# Nanobody design against a clostridial XRE family transcriptional regulator

Target, an XRE family transcriptional regulator from Clostridia (possibly a single domain): MKNKLKEIRKSLNMTGVELAKKVGVSHSLIYMIEGGYRNPSMKLAKKIAKTLGKSLDEIFFDDICHETLLKSNETA

Starting nanobody: QVQLQESGGGLVQAGGSLRLSCAASAASISDYLVGWYRQAPGKERAAAAAAGSEGRTRAADSVKGRFTISRDNAKNTVYLQMNSLKPEDTAVYYCAALQYGYYHWTYWGQGTQVTVSS

The two are predicted to dock like this:
């Protein structure tokens, strides 16, 4: 699943290194989350949203909803 | 872990309305993505509606304009308002919750039966 984290971060002229520093995690973890290779904890997701001045819905909802609603007919 | 329990199902005539409730316990759902799914006899479980933590919602095309998902975080409860019910809406309805950043629903209720008679 691909979220909007990278897109939103870049629109604010913030590097992945800067975001990682502000939320207190490794640079590589930020890149993994942006690429969909890692899921953030709820605590980290909220901290990212607060740092970017955005809501969880703005960063995650539409992409999660697209993935889950399109896959709902084939529950795992 | 979040635990979910649906209620409010029952028998209703076509054209009628019904409101389902989903009480969450063991943890707050205020930061979760929540949704309602349904499974009609002989069919796969299908999404009906989903809501984000901050007001975004989406409904499946088959129920758009008739079903409205909502939540009351103070009561730790999710609702599904179902209007203009049709016999094809007959199904077991399930409440679900998902932590942001995940792409599979991780918590499910036990289901509540909705039967719409013609």
């Amino acid at each position: 699943m691909k979220n909007k984290l990278k897109e939103i971060r870049k629109s604010l002229n913030m590097t992945g290194v800067e975001l990682a520093k502000k939320v207190g995690v490794s640079h590589s973890l930020i890149y993994m989350i942006e690429g969909g290779y890692r899921n953030p904890s709820m605590k980290l997701a909220k901290k990212i949203a607060k740092t970017l001045g955005k809501s969880l819905d703005e960063i995650f909802f539409d992409d999660i909803c697209h993935e889950t609603l399109l896959k709902s007919n084939e529950t795992a | 872990q979040v635990q979910l329990q649906e209620s409010g199902g029952g028998l209703v005539q076509a054209g009628g309305s019904l409101r389902l409730s989903c009480a969450a316990s063991a943890a707050s759902i205020s930061d979760y993505l929540v949704g309602w799914y349904r499974q009609a006899p002989g069919k796969e479980r299908a999404a009906a509606a989903a809501a984000g933590s901050e007001g975004r919602t989406r409904a499946a095309d088959s129920v758009k304009g008739r079903f409205t998902i909502s939540r009351d975080n103070a009561k730790n409860t999710v609702y599904l308002q179902m209007n203009s019910l049709k016999p094809e809406d007959t199904a077991v309805y399930y409440c679900a919750a998902l932590q942001y950043g995940y792409y599979h629903w991780t918590y499910w209720g036990q289901g509540t039966q909705v039967t719409v008679s013609s």

All structures and binding outcomes here were computed, and none was measured in an experiment.

## The CDR loops and their target contacts

The first variant was L33I+E54G+A59I+Y103N. In the binder, Leu33 of CDR1 lay against target Phe61 and Ile64, while Glu54 of CDR2 hydrogen-bonded to target Ser55 and, through its backbone, to target Asp57. Ala59 of CDR2 had no lasting contact, and Tyr103 of CDR3 touched target Met1.

Computed binding went up, and this variant became the baseline. Binder Ile33 and Asn103 kept the same partners, Ile59 stayed off the target, and Gly54 retained only the backbone bond. Removing a negative charge beside target Asp57 may have helped, although this variant could not separate the swaps.

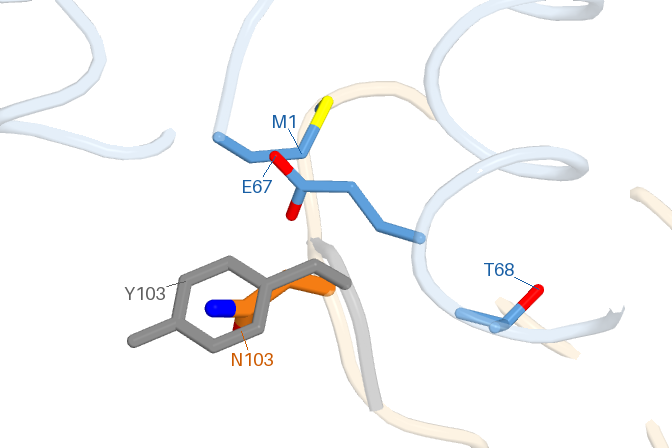
Y103N beside target Met1, Glu67 and Thr68, with the old side chain in gray, the new one in orange and target residues in blue. Only one of the repeated predictions is pictured each time, with dashes for its possible hydrogen bonds; some don't hold up in repeat predictions, and the text doesn't count them.

Next came D31Y+G54R+T57I+Y102R. Binder Asp31 in CDR1 had rested on target Met42 and formed a salt bridge with target Lys46. The binder's Gly54 made its backbone bond, Thr57 grazed target Phe61, and Tyr102 met target Asn39.

The variant ranked far lower and could not be placed reliably on the target. Loss of the salt bridge was one possible cause among several.

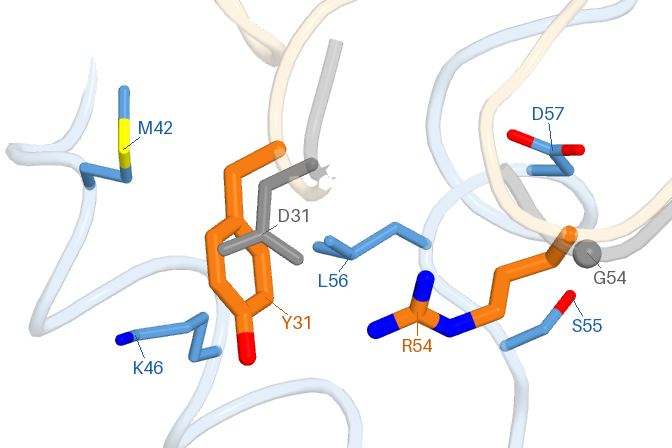
D31Y and G54R with target Met42, Lys46, Ser55, Leu56 and Asp57.

R56N+R58L replaced both CDR2 arginines. Binder Arg56 had lain along target Asp57, Glu58 and Phe61, with a backbone bond to that aspartate and a salt bridge to target Asp62. Binder Arg58 had touched target Phe61, Cys65 and Leu69.

Computed binding went down. The new Asn56 still met target Asp57 and Phe61 but made neither polar link, and Leu58 sat against target Cys65, His66 and Leu69. A short, neutral asparagine cannot form a salt bridge, which may explain part of the decline.

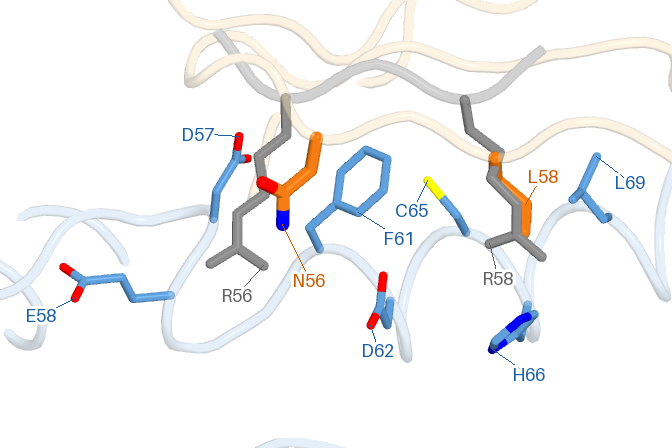
R56N and R58L among target Asp57, Phe61, Asp62, Cys65, His66 and Leu69.

G52T added a side chain to a CDR2 glycine that only brushed target Asp57 and Phe61. It ranked far below the baseline, with no dependable binding geometry. Probably there was no room for a branched side chain, or the loop needed a backbone shape that glycine adopts most easily.

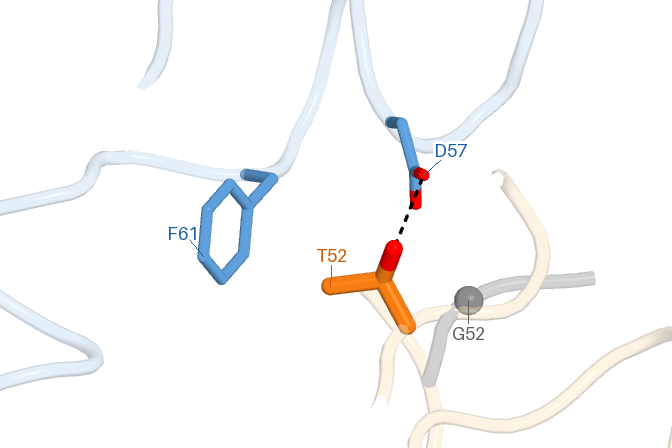
G52T next to target Asp57 and Phe61.

D31Q+T57M changed the binder aspartate that paired with target Lys46 and the threonine at the edge of target Phe61. The pair ranked lower. Binder Gln31 kept touching target Met42 and Lys46 without the salt bridge, Met57 remained marginal, and Arg58 came off target Phe61. The missing charge pair seemed the likeliest cause, though it was not tested alone.

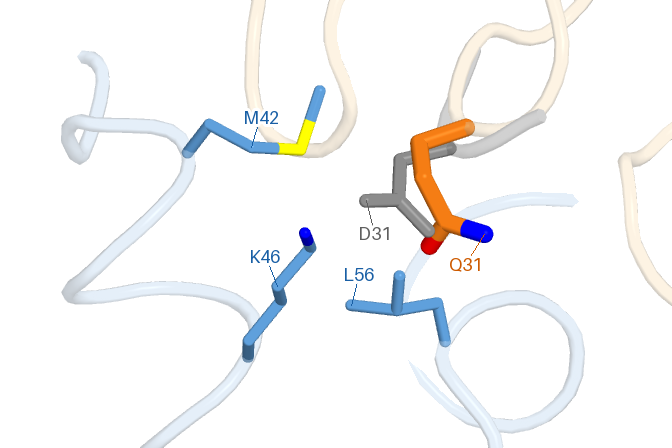
D31Q with target Met42, Lys46 and Leu56.

A51E+G52M altered neighboring CDR2 residues that both lightly touched target Phe61, the glycine also reaching target Asp57. Computed binding went down sharply, and no trustworthy complex emerged. This fitted a need for glycine at binder position 52, although a carboxylate near the target's aromatic ring could also have been costly.

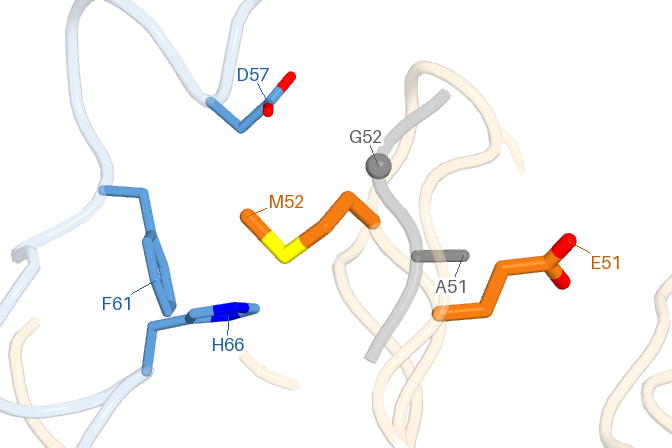
A51E and G52M near target Asp57, Phe61 and His66.

## CDR3 and the target's hydrophobic helical face

Y100L replaced a CDR3 tyrosine that lay against target Leu56, Asp57 and Phe60 and hydrogen-bonded to the aspartate. The variant ranked lower. Binder Leu100 contacted target Met42, Leu56 and Phe60 but lacked the hydrogen bond. Nearby in the loop, Gly101 gained a backbone bond to target Asn39, while Gln99 and Tyr102 lost their packing. Leucine apparently suited the nonpolar patch without making up for the broad ring and its hydroxyl.

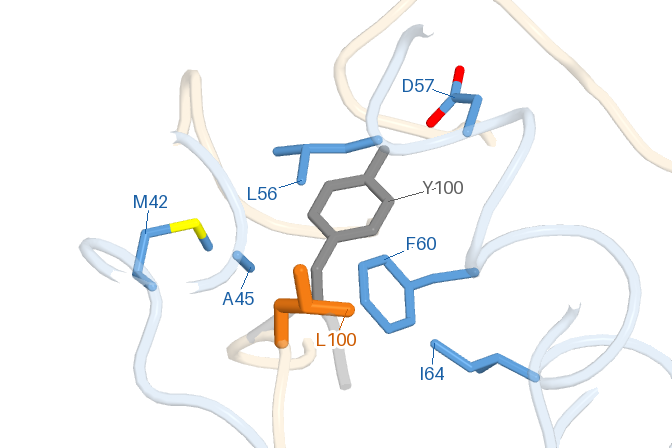
Y100L with target Met42, Ala45, Leu56, Asp57, Phe60 and Ile64.

L98Y changed a CDR3 leucine whose only partner was target Ile64. Computed binding went up by a large margin, making this the new baseline. Binder Tyr98 reached target Met1 and Thr68 as well as Ile64, and binder Tyr100 gained target Met42, Ala45 and Ile64. The larger ring probably filled open space and helped seat the loop. That seemed to outweigh the packing lost by binder Arg58 on target Cys65 and Leu69, and by binder Gln99 on target Met42.

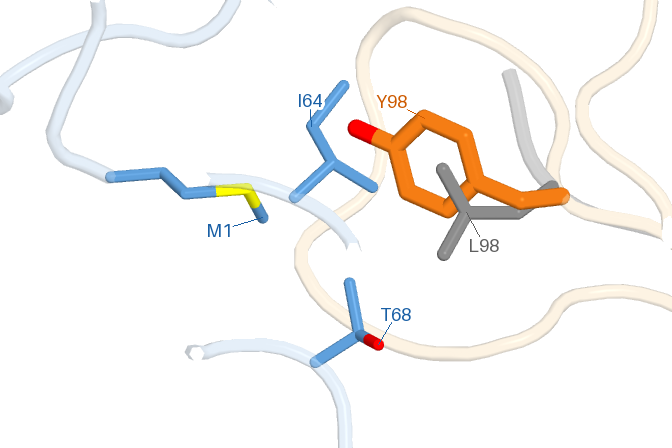
L98Y with target Met1, Ile64 and Thr68.

## The CDR2 turn and the CDR3 flank

S53R changed a CDR2 serine whose backbone bonded to target Asp57. It ranked far lower, and its position on the target was uncertain. The backbone of binder residues 53 to 56 had cradled that aspartate, so arginine may have disturbed the turn or crowded the nearby surface despite its complementary charge.

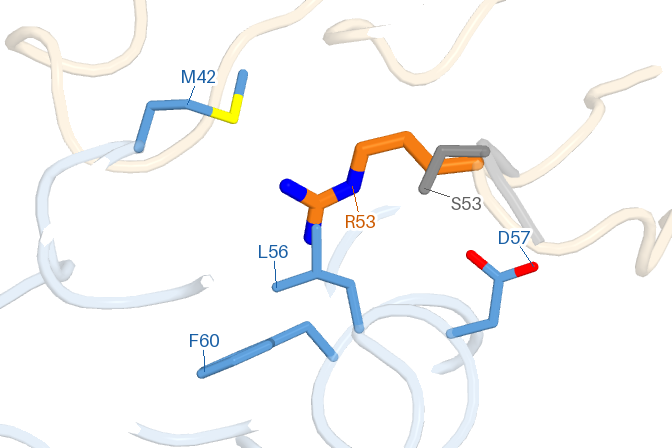
S53R laid onto the earlier design's pose, with target Met42, Leu56, Asp57 and Phe60.

N103F put a ring back where binder Asn103 skimmed target Met1, Asn39 and Thr68. Computed binding went down. The phenylalanine made fuller contact with target Met1 and Asn39, so the contacts did not explain the result.

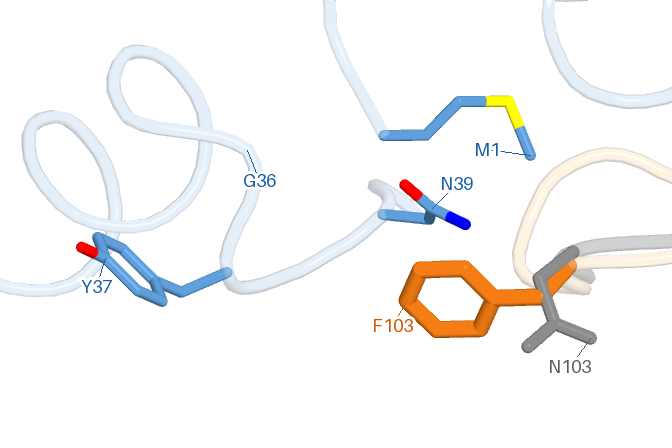
N103F beside target Met1, Gly36, Tyr37 and Asn39.

G54Y enlarged the binder glycine that met target Asp57 through its backbone alone. The ranking was essentially unchanged, and the baseline kept glycine. Binder Tyr54 preserved the bond and spread over target Ser55, Leu56 and Asp57. The position evidently had room for bulk, but the added contact brought no clear benefit.

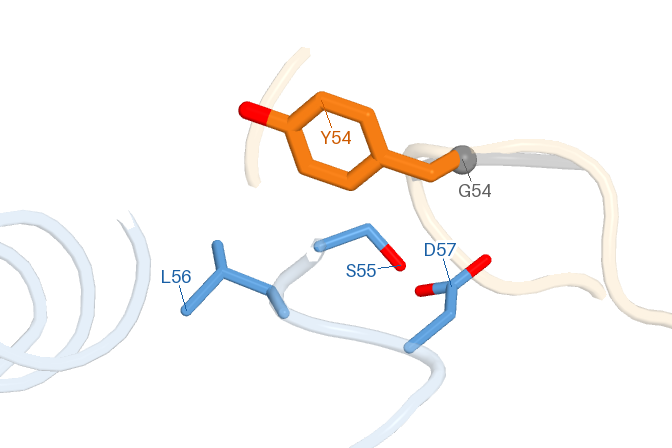
G54Y with target Ser55, Leu56 and Asp57.

## CDR2 and CDR3 along the target's C-terminal half

In A50L+Q99E, binder Ala50 of CDR2 had touched target Phe61, while Gln99 of CDR3 had no regular partner. The variant ranked higher, and both swaps entered the baseline.

Binder Leu50 reached target Cys65 and Leu70, and Glu99 stayed clear of the target. Binder Ile33 and Tyr98 gained target Leu69, and binder Arg58 gained target Leu70. Some contacts disappeared, including binder Tyr98 with target Met1 and the hydrogen bond from binder Trp105 to target Thr68. Better nonpolar packing around the end of the target helix was a plausible reason, but an effect of the added charge could not be excluded.

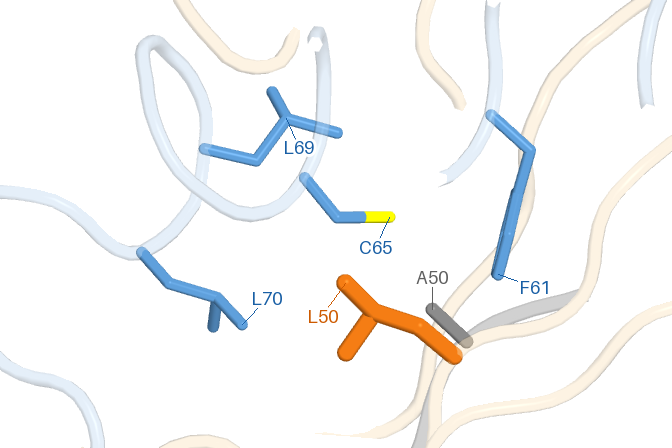
A50L with target Phe61, Cys65, Leu69 and Leu70.

G54R+W105I changed the CDR2 glycine bonded to target Asp57 and a CDR3 tryptophan resting on target Leu69. Computed binding went down steeply, and the binder shifted. Its Arg54 kept the backbone bond and covered target Ser55 to Asp57, but Ile105 found no stable partner. Binder Ile33 lost target Leu69, and binder Leu50 and Arg58 lost target Leu70. Because position 54 had tolerated tyrosine, losing the tryptophan was the stronger suspect, though arginine's charge may also have mattered.

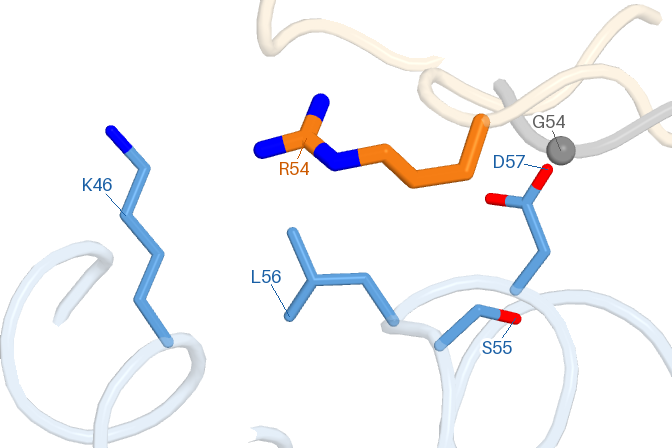
G54R near target Lys46, Ser55, Leu56 and Asp57.

R58S+Y98L+G101Q+Y102N spanned CDR2 and CDR3. Binder Arg58 had contacted target Phe61 and Leu70 and hydrogen-bonded to target His66, while binder Tyr98 lay on target Ile64 and Leu69. The backbones of binder Gly101 and Tyr102 had bonded to target Pro40 and Asn39, respectively.

This variant ranked far lower and sat differently on the target. Binder Ser58 touched only target Phe61 and Cys65, and Leu98 only target Ile64. Binder Gln101 kept its bond, but Asn102 hardly reached target Asn39, and Tyr100 lost a backbone bond to target Met42. Undoing L98Y probably contributed, given that swap's large effect alone.

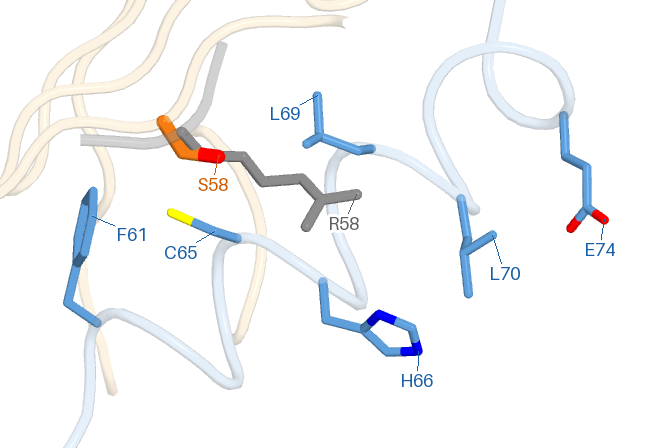
R58S with target Phe61, Cys65, His66, Leu69, Leu70 and Glu74.

L50K+S53W+Y100V+W105T involved the same loops. Binder Leu50 had touched target Cys65 and Leu70, Ser53 had bonded to target Asp57, and Trp105 had leaned on target Leu69. Binder Tyr100 had nestled among target Met42, Ala45, Leu56, Phe60 and Ile64.

Computed binding went far down, and the binder moved. Its Val100 touched only target Met1, while Trp53 took over target Met42, Leu56 and Phe60. Binder Lys50 hydrogen-bonded to target Cys65 and Thr68, Thr105 made almost no contact, and CDR1 lost packing. The new contacts apparently could not compensate for removing the CDR3 rings, though no swap could be singled out.

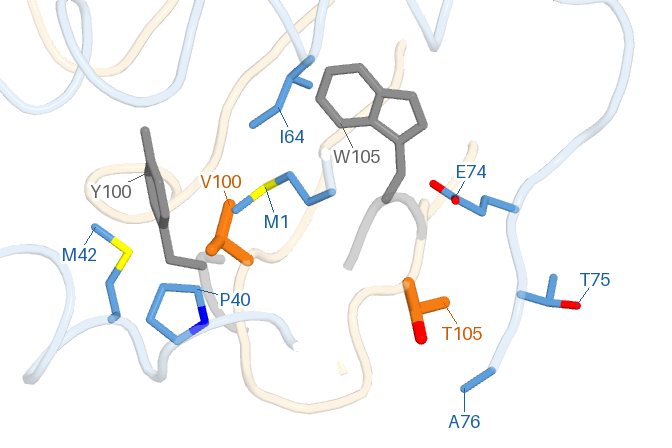
Y100V and W105T with target Met1, Pro40, Met42, Ile64 and Glu74 to Ala76.

G54E restored the starting glutamate where binder Gly54 made only a backbone bond to target Asp57. It ranked lower. Binder Glu54 added hydrogen bonds to target Ser55 and the backbone of target Leu56, but placed its negative charge close to target Asp57. The binder shifted and lost contacts with target Leu69 and Leu70. Since neutral tyrosine had been tolerated, charge repulsion was a likelier cause than size.

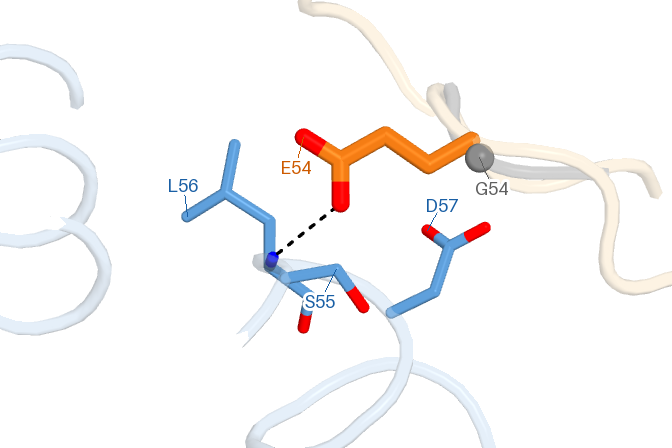
G54E beside target Ser55, Leu56 and Asp57.

## The whole interface

The best design carried L33I+A50L+E54G+A59I+L98Y+Q99E+Y103N. It ranked far higher than the start, and its interface was predicted with confidence.

Final sequence: QVQLQESGGGLVQAGGSLRLSCAASAASISDYIVGWYRQAPGKERAAAALAGSGGRTRIADSVKGRFTISRDNAKNTVYLQMNSLKPEDTAVYYCAAYEYGYNHWTYWGQGTQVTVSS

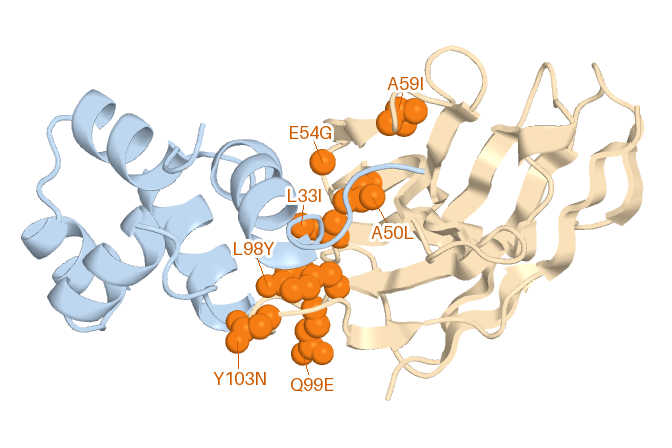
The final complex, with the target in pale blue, the binder in pale orange and side chains that differ from the start as orange spheres.

The predictions favored aromatic CDR3 residues on the target's nonpolar face: binder Tyr98 on target Ile64 and Leu69, and binder Tyr100 among target Met42, Ala45, Leu56, Phe60 and Ile64. Binder Trp105 and Leu50 extended that packing to target Leu69 and Leu70, although their support came only from combined swaps. The same caution applied to binder Asp31 and Arg56, which paired with target Lys46 and Asp62, and to binder Arg58 beside target His66.

Around target Asp57, the predictions favored a CDR2 turn that bonded through its backbone, with glycine at binder position 52, serine at 53 and an uncharged glycine or tyrosine at 54. They disfavored larger residues at 52, arginine at 53, glutamate at 54, phenylalanine at 103, and aliphatic replacements for the tyrosines at 98 and 100.